A phenylalanine on a β-strand lies at the centre of this site, on a periplasmic binding protein domain-containing protein from Clostridia. An 83-residue minibinder lays a strand of its own alongside that one, with helices on either side. Every structure and every effect on binding described here comes from computation, and none from experiment.

Target sequence: MRRFKCLSMGLLLIMALTACSGQGSSKETTEKQETEAVKTTAESATETSGQEASDKETTAESGTVEKVLIGYSPMTMVNPYFSAVGSAIEEVVDEHGAELVQFAPQMDASVQAAQIDDMISMGIKALLFIPVDSAGSRNIMQACKDAGVYVVNIDNVVNENDYDVVDAIVASDNYGLGYVSGQDVAERFPDGAKIGIMHSPTSESCIVTVNAFWDAIKEHAKNPEAYVNVAEADGKGNMEQSFTQATDILQAHDDIDLFYCVNDQSAFGVIQAIKEAGKAGEIAVYGKDGSPDAKAVLGKDGFVQSSGQSPLGIGRIGAENCFKLIKGEKVEFNTSIEAFSITAENVQEYGIDGWQ

Starting binder: MDLAERAILAALDQSERTGKAVFVRLRYTNKAGEESADWLEVRAAGAPSHVADLSPEERERYEASQNAEAQEILAELRRRRGR

Structure prediction before any mutation:
Amino acid sequence: MRRFKCLSMGLLLIMALTACSGQGSSKETTEKQETEAVKTTAESATETSGQEASDKETTAESGTVEKVLIGYSPMTMVNPYFSAVGSAIEEVVDEHGAELVQFAPQMDASVQAAQIDDMISMGIKALLFIPVDSAGSRNIMQACKDAGVYVVNIDNVVNENDYDVVDAIVASDNYGLGYVSGQDVAERFPDGAKIGIMHSPTSESCIVTVNAFWDAIKEHAKNPEAYVNVAEADGKGNMEQSFTQATDILQAHDDIDLFYCVNDQSAFGVIQAIKEAGKAGEIAVYGKDGSPDAKAVLGKDGFVQSSGQSPLGIGRIGAENCFKLIKGEKVEFNTSIEAFSITAENVQEYGIDGWQ
Amino acid sequence: MDLAERAILAALDQSERTGKAVFVRLRYTNKAGEESADWLEVRAAGAPSHVADLSPEERERYEASQNAEAQEILAELRRRRGR
């Protein structure tokens, strides 16, 4: 099949923030683009009014059955999470005898919109869409709808005000992702804990997961007041910034029992800071994603749990929904992928060498 | 024209319109008869590379993933278009 280079595993990527997703970029006003963008029509790539030119190109082979074309628009190609989603999409597309086109906008929402226009012109029948700007994507989703292209919004969910221009949603349960970590904390630290938070507060999904983490402690701990937020920093969802922030936190606080980190990349930065402070194994670290790199080191250096996302599940369900929509079959409008807890005790159930 | 060539040409047109590099995923059967899939940066003449904007770690991962056959396809299509 296709191959990933082994070196892609050492990911230190702000893009883990993207996997938590939905954040940032959201709010901005794209509404004024709705004015008559329709002039450029979604299916304008082909028409022929008044042309009789027809000689050479019409010798295309008759009897060739054209395959269904699916589009996939991730936020970026450098984050392996989106490649894992893409690999599951590729599998489903292959199972249906269809074709897949993918462009990556590299975190630029205007580039993403232009790429989607091009995919419409290439004749996609459905789009798997991870918006760079979840709040500002209405116009391009409307263009898909006007062209008869089904839109399946995956991973980074658009605003509820825009649900009328998507045909289905498949995303992780972001609340559940934080909740299962908070449950683990209440169980592992039944008498309380001094907790550091390695956050990414510009990300709405990270705000949701951190809130859920605390909600789970409130609901499951015998004495919720014994769990104290003693330090919180913006690691931006990446290893390098989280290392820097955790170094500062550890210099200011010598009594931290655990760090809750908004993703695995943040957790790796925190673990490195703990090691360099001479405290390896003394402080528990919690992550999110269930990445291959995280699963390989669960149970080492204080890394005790990662809340699992299923990029393979998101990709598979999203792609199957595309084909159901094309066939006129009913789909669940909003599919929420259940969160799960990955620990050293159960990691073999998920496989260490890949995603789930 | 097959899908990989259509996708590269669309990426070239995108790069010309935006002045930015475009990343497209190519799927093709390699010379060994195996299916291969790679990300390819497609740039119109004069468009700056997004690889230059990546962090050192991101760039190292991207460059390690590059496939010479995909680069040959891009080079051939550029010659055909004069771009």

The phenylalanine is the target's F103. Each mutant is made from the template, meaning the best design so far, and is compared with it.

How does the R27S mutant stack up against the template on binding? It is predicted to be roughly level. R27, on the binder's first strand, lies against the target's E90 and forms a salt bridge with D94. Serine gives up that bridge, but in a different pose it hydrogen-bonds to E90 and pairs backbone to backbone with the target's L100. The new bonds may offset the lost charge pair. The starting design remains the template.

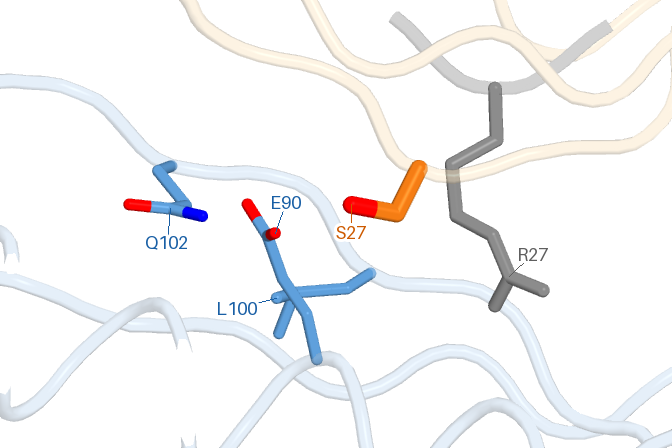
R27S near the target's E90, L100 and Q102, with the old binder laid onto the new pose, the old side chain gray, the new one orange and target residues blue. Throughout, dashed lines are the polar contacts of just the one model drawn; the text counts only contacts that most of the models share.

Is A10S worth synthesizing if the goal is tighter binding? Probably not, as computed binding looks unchanged. A10, in the binder's first helix, only grazes the target's F103, D118 and M122, and serine does the same, its hydroxyl finding no steady partner there. The pose shifts, taking the binder's R27 off E90 but also easing its E35 away from the like-charged D94. The mutation is not kept.

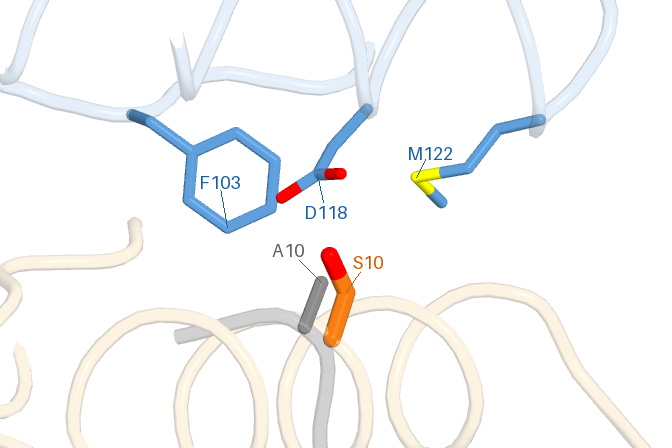
A10S beside the target's F103, D118 and M122.

What's the verdict on V22I, R25K and E57D together? Neutral, with predicted binding about the same. On the binder's first strand, V22 rests on the target's F103, whereas isoleucine merely brushes F103, V111 and Q115. Lysine at 25 preserves the salt bridge with E90 and both the packing and the backbone bond with Q102, as suits another long, positive side chain. In the second helix, E57D gives up a faint contact with the target's L12. The template stays.

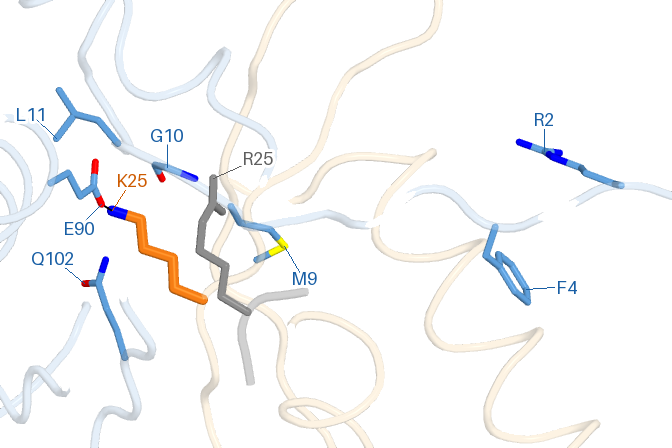
R25K with the target's E90 and Q102, among other nearby residues.

I'm tempted to drop Q14L from the panel. Would that mean missing a better binder? No, it is modelled to bind about the same. Q14, in the binder's first helix, lies against the target's Q115 and D118 and hydrogen-bonds to D118. Leucine cannot make that bond and settles against A114 and Q115. Nonpolar contact seems to compensate for the polar one, and the template keeps its glutamine.

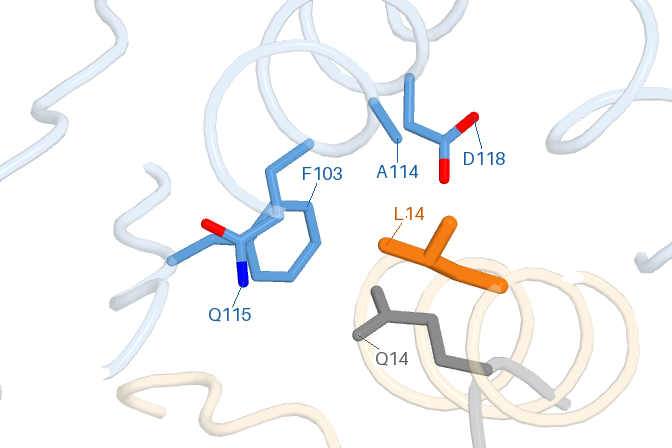
Q14L among the target's F103, A114, Q115 and D118.

Which binds more tightly, the template or a mutant carrying V22Y, R61V and Y62L? The template does, by prediction. The bulky tyrosine at 22 leaves the target's F103 for V111 and Q115. In the binder's second helix, valine at 61 sits on the target's V78, which arginine only skimmed, but Y62L removes the ring that lay on M77. The binder's L54 also slips off V78. Lost packing could explain the decline, though no single mutation can be blamed, and all are discarded.

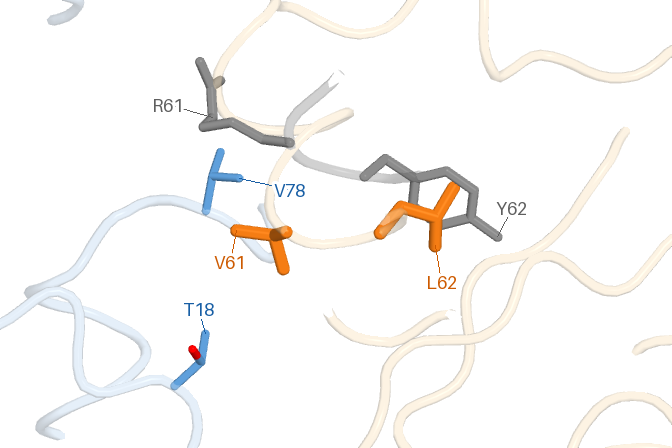
R61V and Y62L near the target's T18 and V78, with the old binder laid onto the new pose.

Does H50R retain, exceed or fall short of the template's binding? It is predicted to exceed it. H50, in a binder loop, just reaches the target's Q106, while the longer arginine lightly touches P105, Q106 and D108. A positive charge may suit the neighbourhood of D108, although no salt bridge appears. As the pose shifts, the binder's W39 hydrogen-bonds to the backbone of M77, its L54 moves from V78 to M77, and its R61 settles on V78. The gain may come from this closer fit around the target's loop. H50R becomes the template.

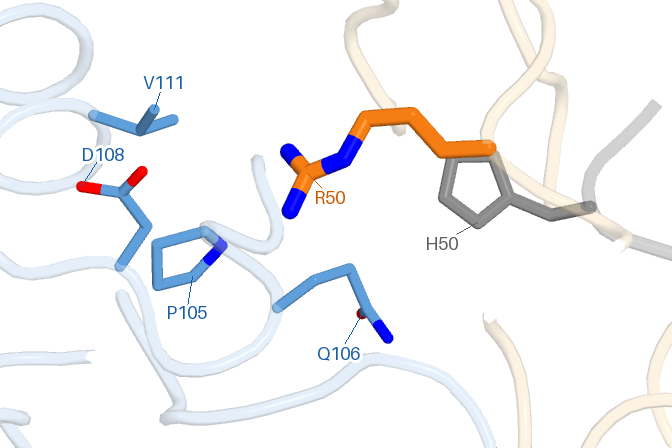
H50R beside the target's P105, Q106, D108 and V111.

How does a mutant with R17E, K20E and F23R stack up against the template? It falls far behind in predicted binding. The binder's R17, in the first helix, and K20, in the following loop, form salt bridges with the target's D118 and D108 respectively. Glutamates put negative charge near those aspartates and hold no steady contact. The binder's F23 lies on M77 and Q106 and shares a backbone hydrogen bond with A104, whereas arginine only skims the strand and Q106. The binder's W39 also loses its hold on F103 and its bond to M77. Both charge reversal and loss of the ring are plausible causes, and the template is unchanged.

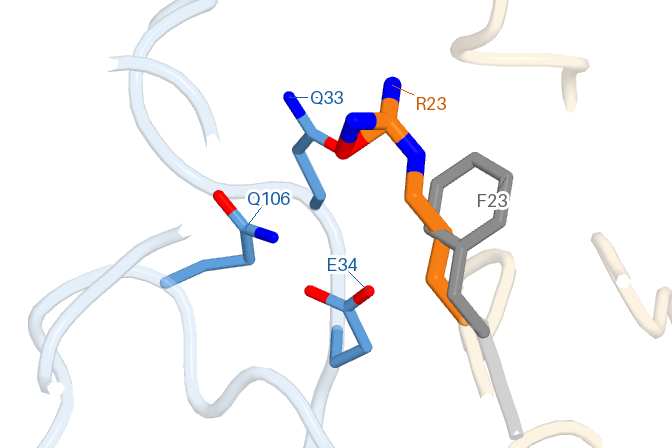
F23R near the target's Q33, E34 and Q106, with the old binder laid onto the new pose.

Is R27K worth synthesizing for tighter binding? No, it is expected to bind worse. In this template the binder's R27 forms a salt bridge with the target's D94. Lysine bridges to both D94 and E90, and the binder's K20 gains contact with V111. These contacts look favourable and do not explain the decline. Arginine stays.

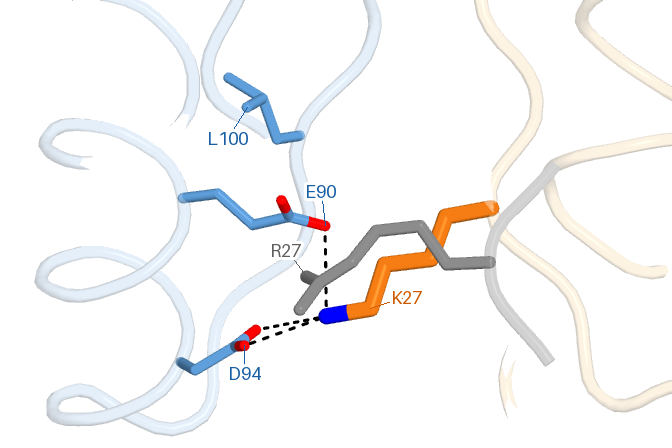
R27K with the target's E90, D94 and L100.

What's the verdict on S65Q? Favourable, as computed binding improves. Position 65 is in the binder's second helix, and neither serine nor glutamine makes steady contact with the target. Glutamine generally suits helices better and might steady this one, but that is an inference, since the contacts offer no explanation beyond a shifted pose. S65Q joins H50R in the template.

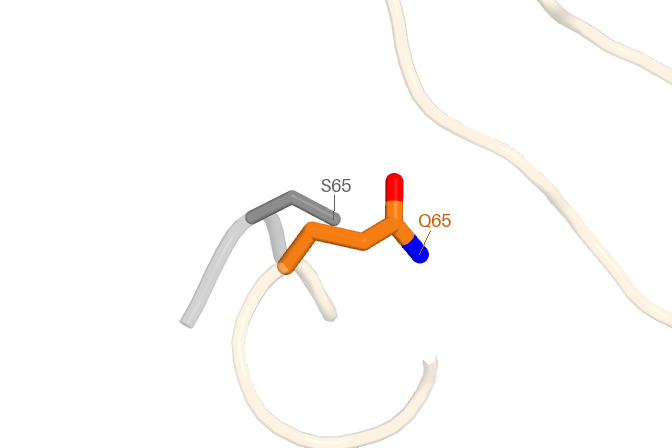
S65Q, with no target residue close enough to be drawn.

Would dropping R50Q from the panel mean missing a better binder? No, drop it, because predicted binding declines sharply. In the current template the binder's R50 has no steady target contact, and glutamine has none either, yet the mutant takes a different pose. The contacts leave this unexplained. Arginine has now outdone both histidine and glutamine, which suggests that its charge or reach helps position the binder. It is retained.

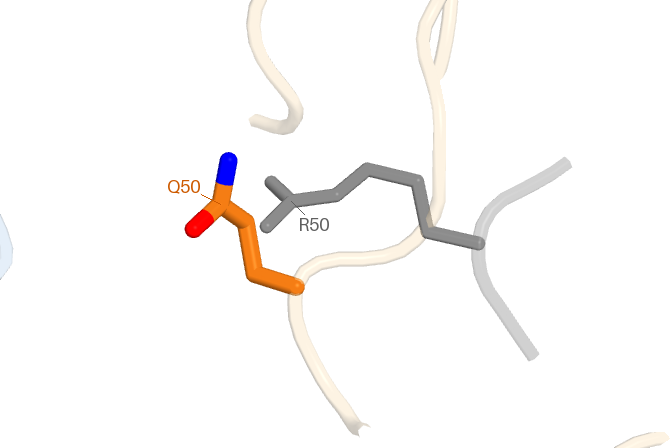
R50Q, with the old binder laid onto the new pose and no target residue close enough to be drawn.

Which binds more tightly, R61L or the template? The calculation favours the template. From the binder's second helix, R61 lies against the target's V78 and P80, and leucine touches the same residues. Although leucine might seem the natural partner for a nonpolar patch, the pose shifts and the binder's A10 loses contact with M122. Arginine's long side chain may fit better here, but the local contacts do not show why. The mutation is set aside.

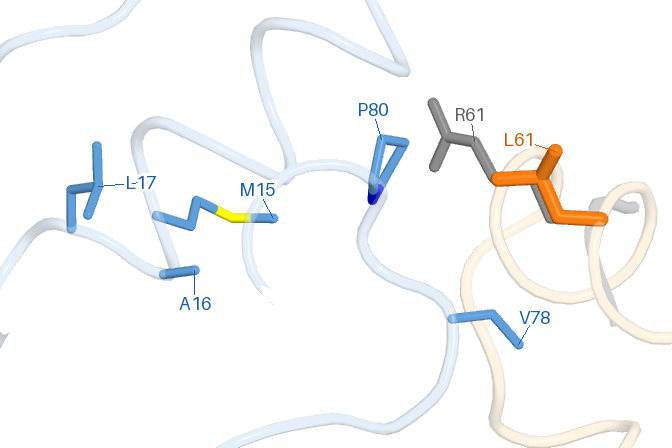
R61L beside the target's V78 and P80, with M15, A16 and L17 also drawn.

Does R25V retain, exceed or fall short of the template's binding? It is predicted to fall far short. R25, on the binder's first strand, forms a salt bridge with the target's E90, lies against Q102 and bonds to its backbone. With valine, the model cannot place the binder reliably, so no new contacts can be trusted. Lysine was tolerated here alongside other mutations, which suggests a need for length and positive charge, both of which valine lacks. R25 stays.

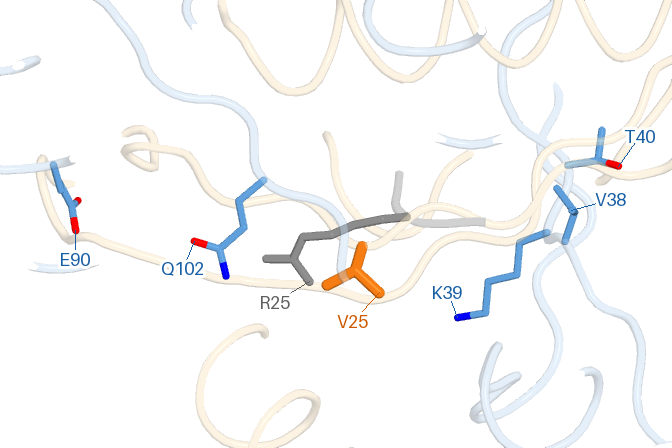
R25V in an uncertain pose, with the target's E90, Q102, V38, K39 and T40.

How does a mutant with L9M, N67D and E69D stack up against the template? It is roughly level in modelled binding. These positions lie in the binder's first helix, a loop and the third helix, and none touches the target steadily before or after. With a shift in pose, the binder's W39 gains the target's P74 while its A10 loses M122. Conservative changes away from the interface seem to matter little here, and these are not carried forward.

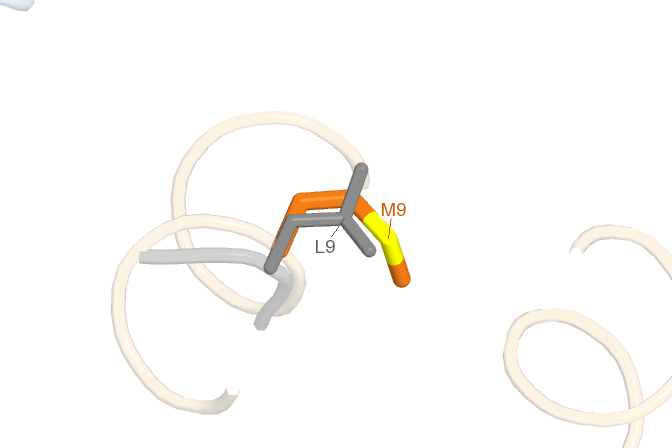
L9M, with no target residue close enough to be drawn.

Is a mutant with D2T, A10V and V22T worth synthesizing for tighter binding? Yes, the prediction says it likely is. The binder's A10 rests only on the target's M122, while the larger valine also reaches F103 and D118, plausibly filling space that alanine and serine leave open. Threonine at 22 trades valine's contact with F103 for a hydrogen bond to Q115. Position 2 has no steady contact either way. Nearby, the binder's Q14 moves from F103 to A114, its K20 hydrogen-bonds to S110, and its F23 settles against A104. The credit cannot be divided among the mutations, and all enter the template.

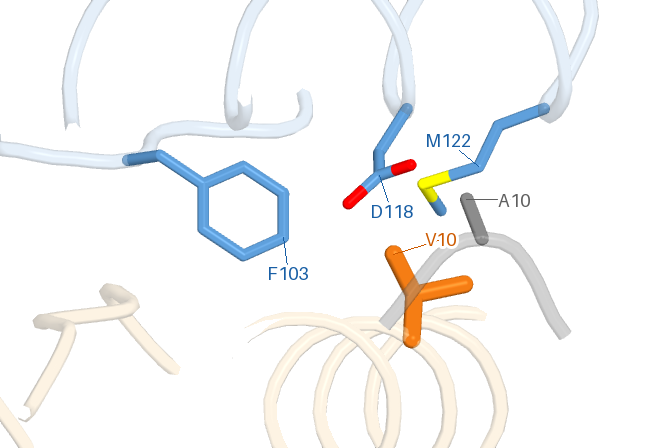
A10V against the target's F103, D118 and M122.

The best design overall carries D2T, A10V, V22T, H50R and S65Q. It is predicted to bind far better than the starting design, and its interface is modelled with confidence.

Final binder: MTLAERAILVALDQSERTGKATFVRLRYTNKAGEESADWLEVRAAGAPSRVADLSPEERERYEAQQNAEAQEILAELRRRRGR

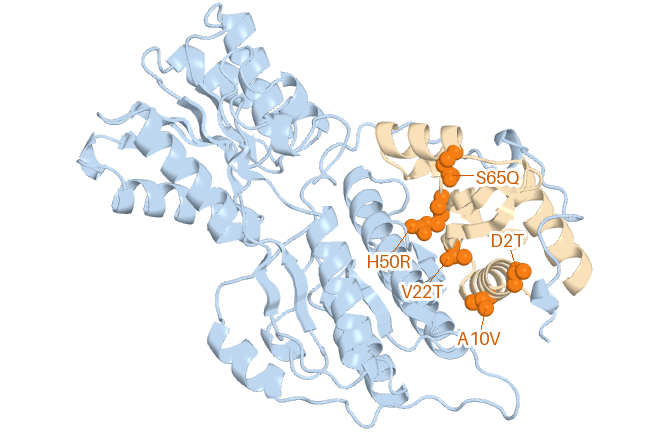
The whole final complex, with the target pale blue, the binder pale orange and side chains that differ from the start as orange spheres.

What does this target want from a binder? The predictions favour a strand that pairs with the target's Q102 and A104 through binder positions 25 and 23, with nonpolar side chains around it. In the final model, the binder's V10, V24 and W39 cover F103, while its F23, W39, L54 and Y62 gather on M77. A small hydrogen-bonding residue at 22 fits beside the target's Q115, and position 14 accepts glutamine or leucine.

Around that core, the predictions favour long, positive binder side chains facing the target's acids: R17 at D118, K20 at D108 and, most clearly, arginine or perhaps lysine at 25 for E90. Position 27 is less clear, since serine is level with arginine while lysine does worse in a later template. Arginine is also preferred at 61 and at 50, where it finally bonds to the backbone of the target's P105 and Q106, and glutamine is preferred at 65.

The substitutions to avoid, as computed, are valine at 25 and glutamine at 50 above all, then lysine at 27 and leucine at 61. Acids at 17 and 20, a bulky residue at 22 and loss of the rings at 23 or 62 are also suspect, though each appears only in combination with other mutations.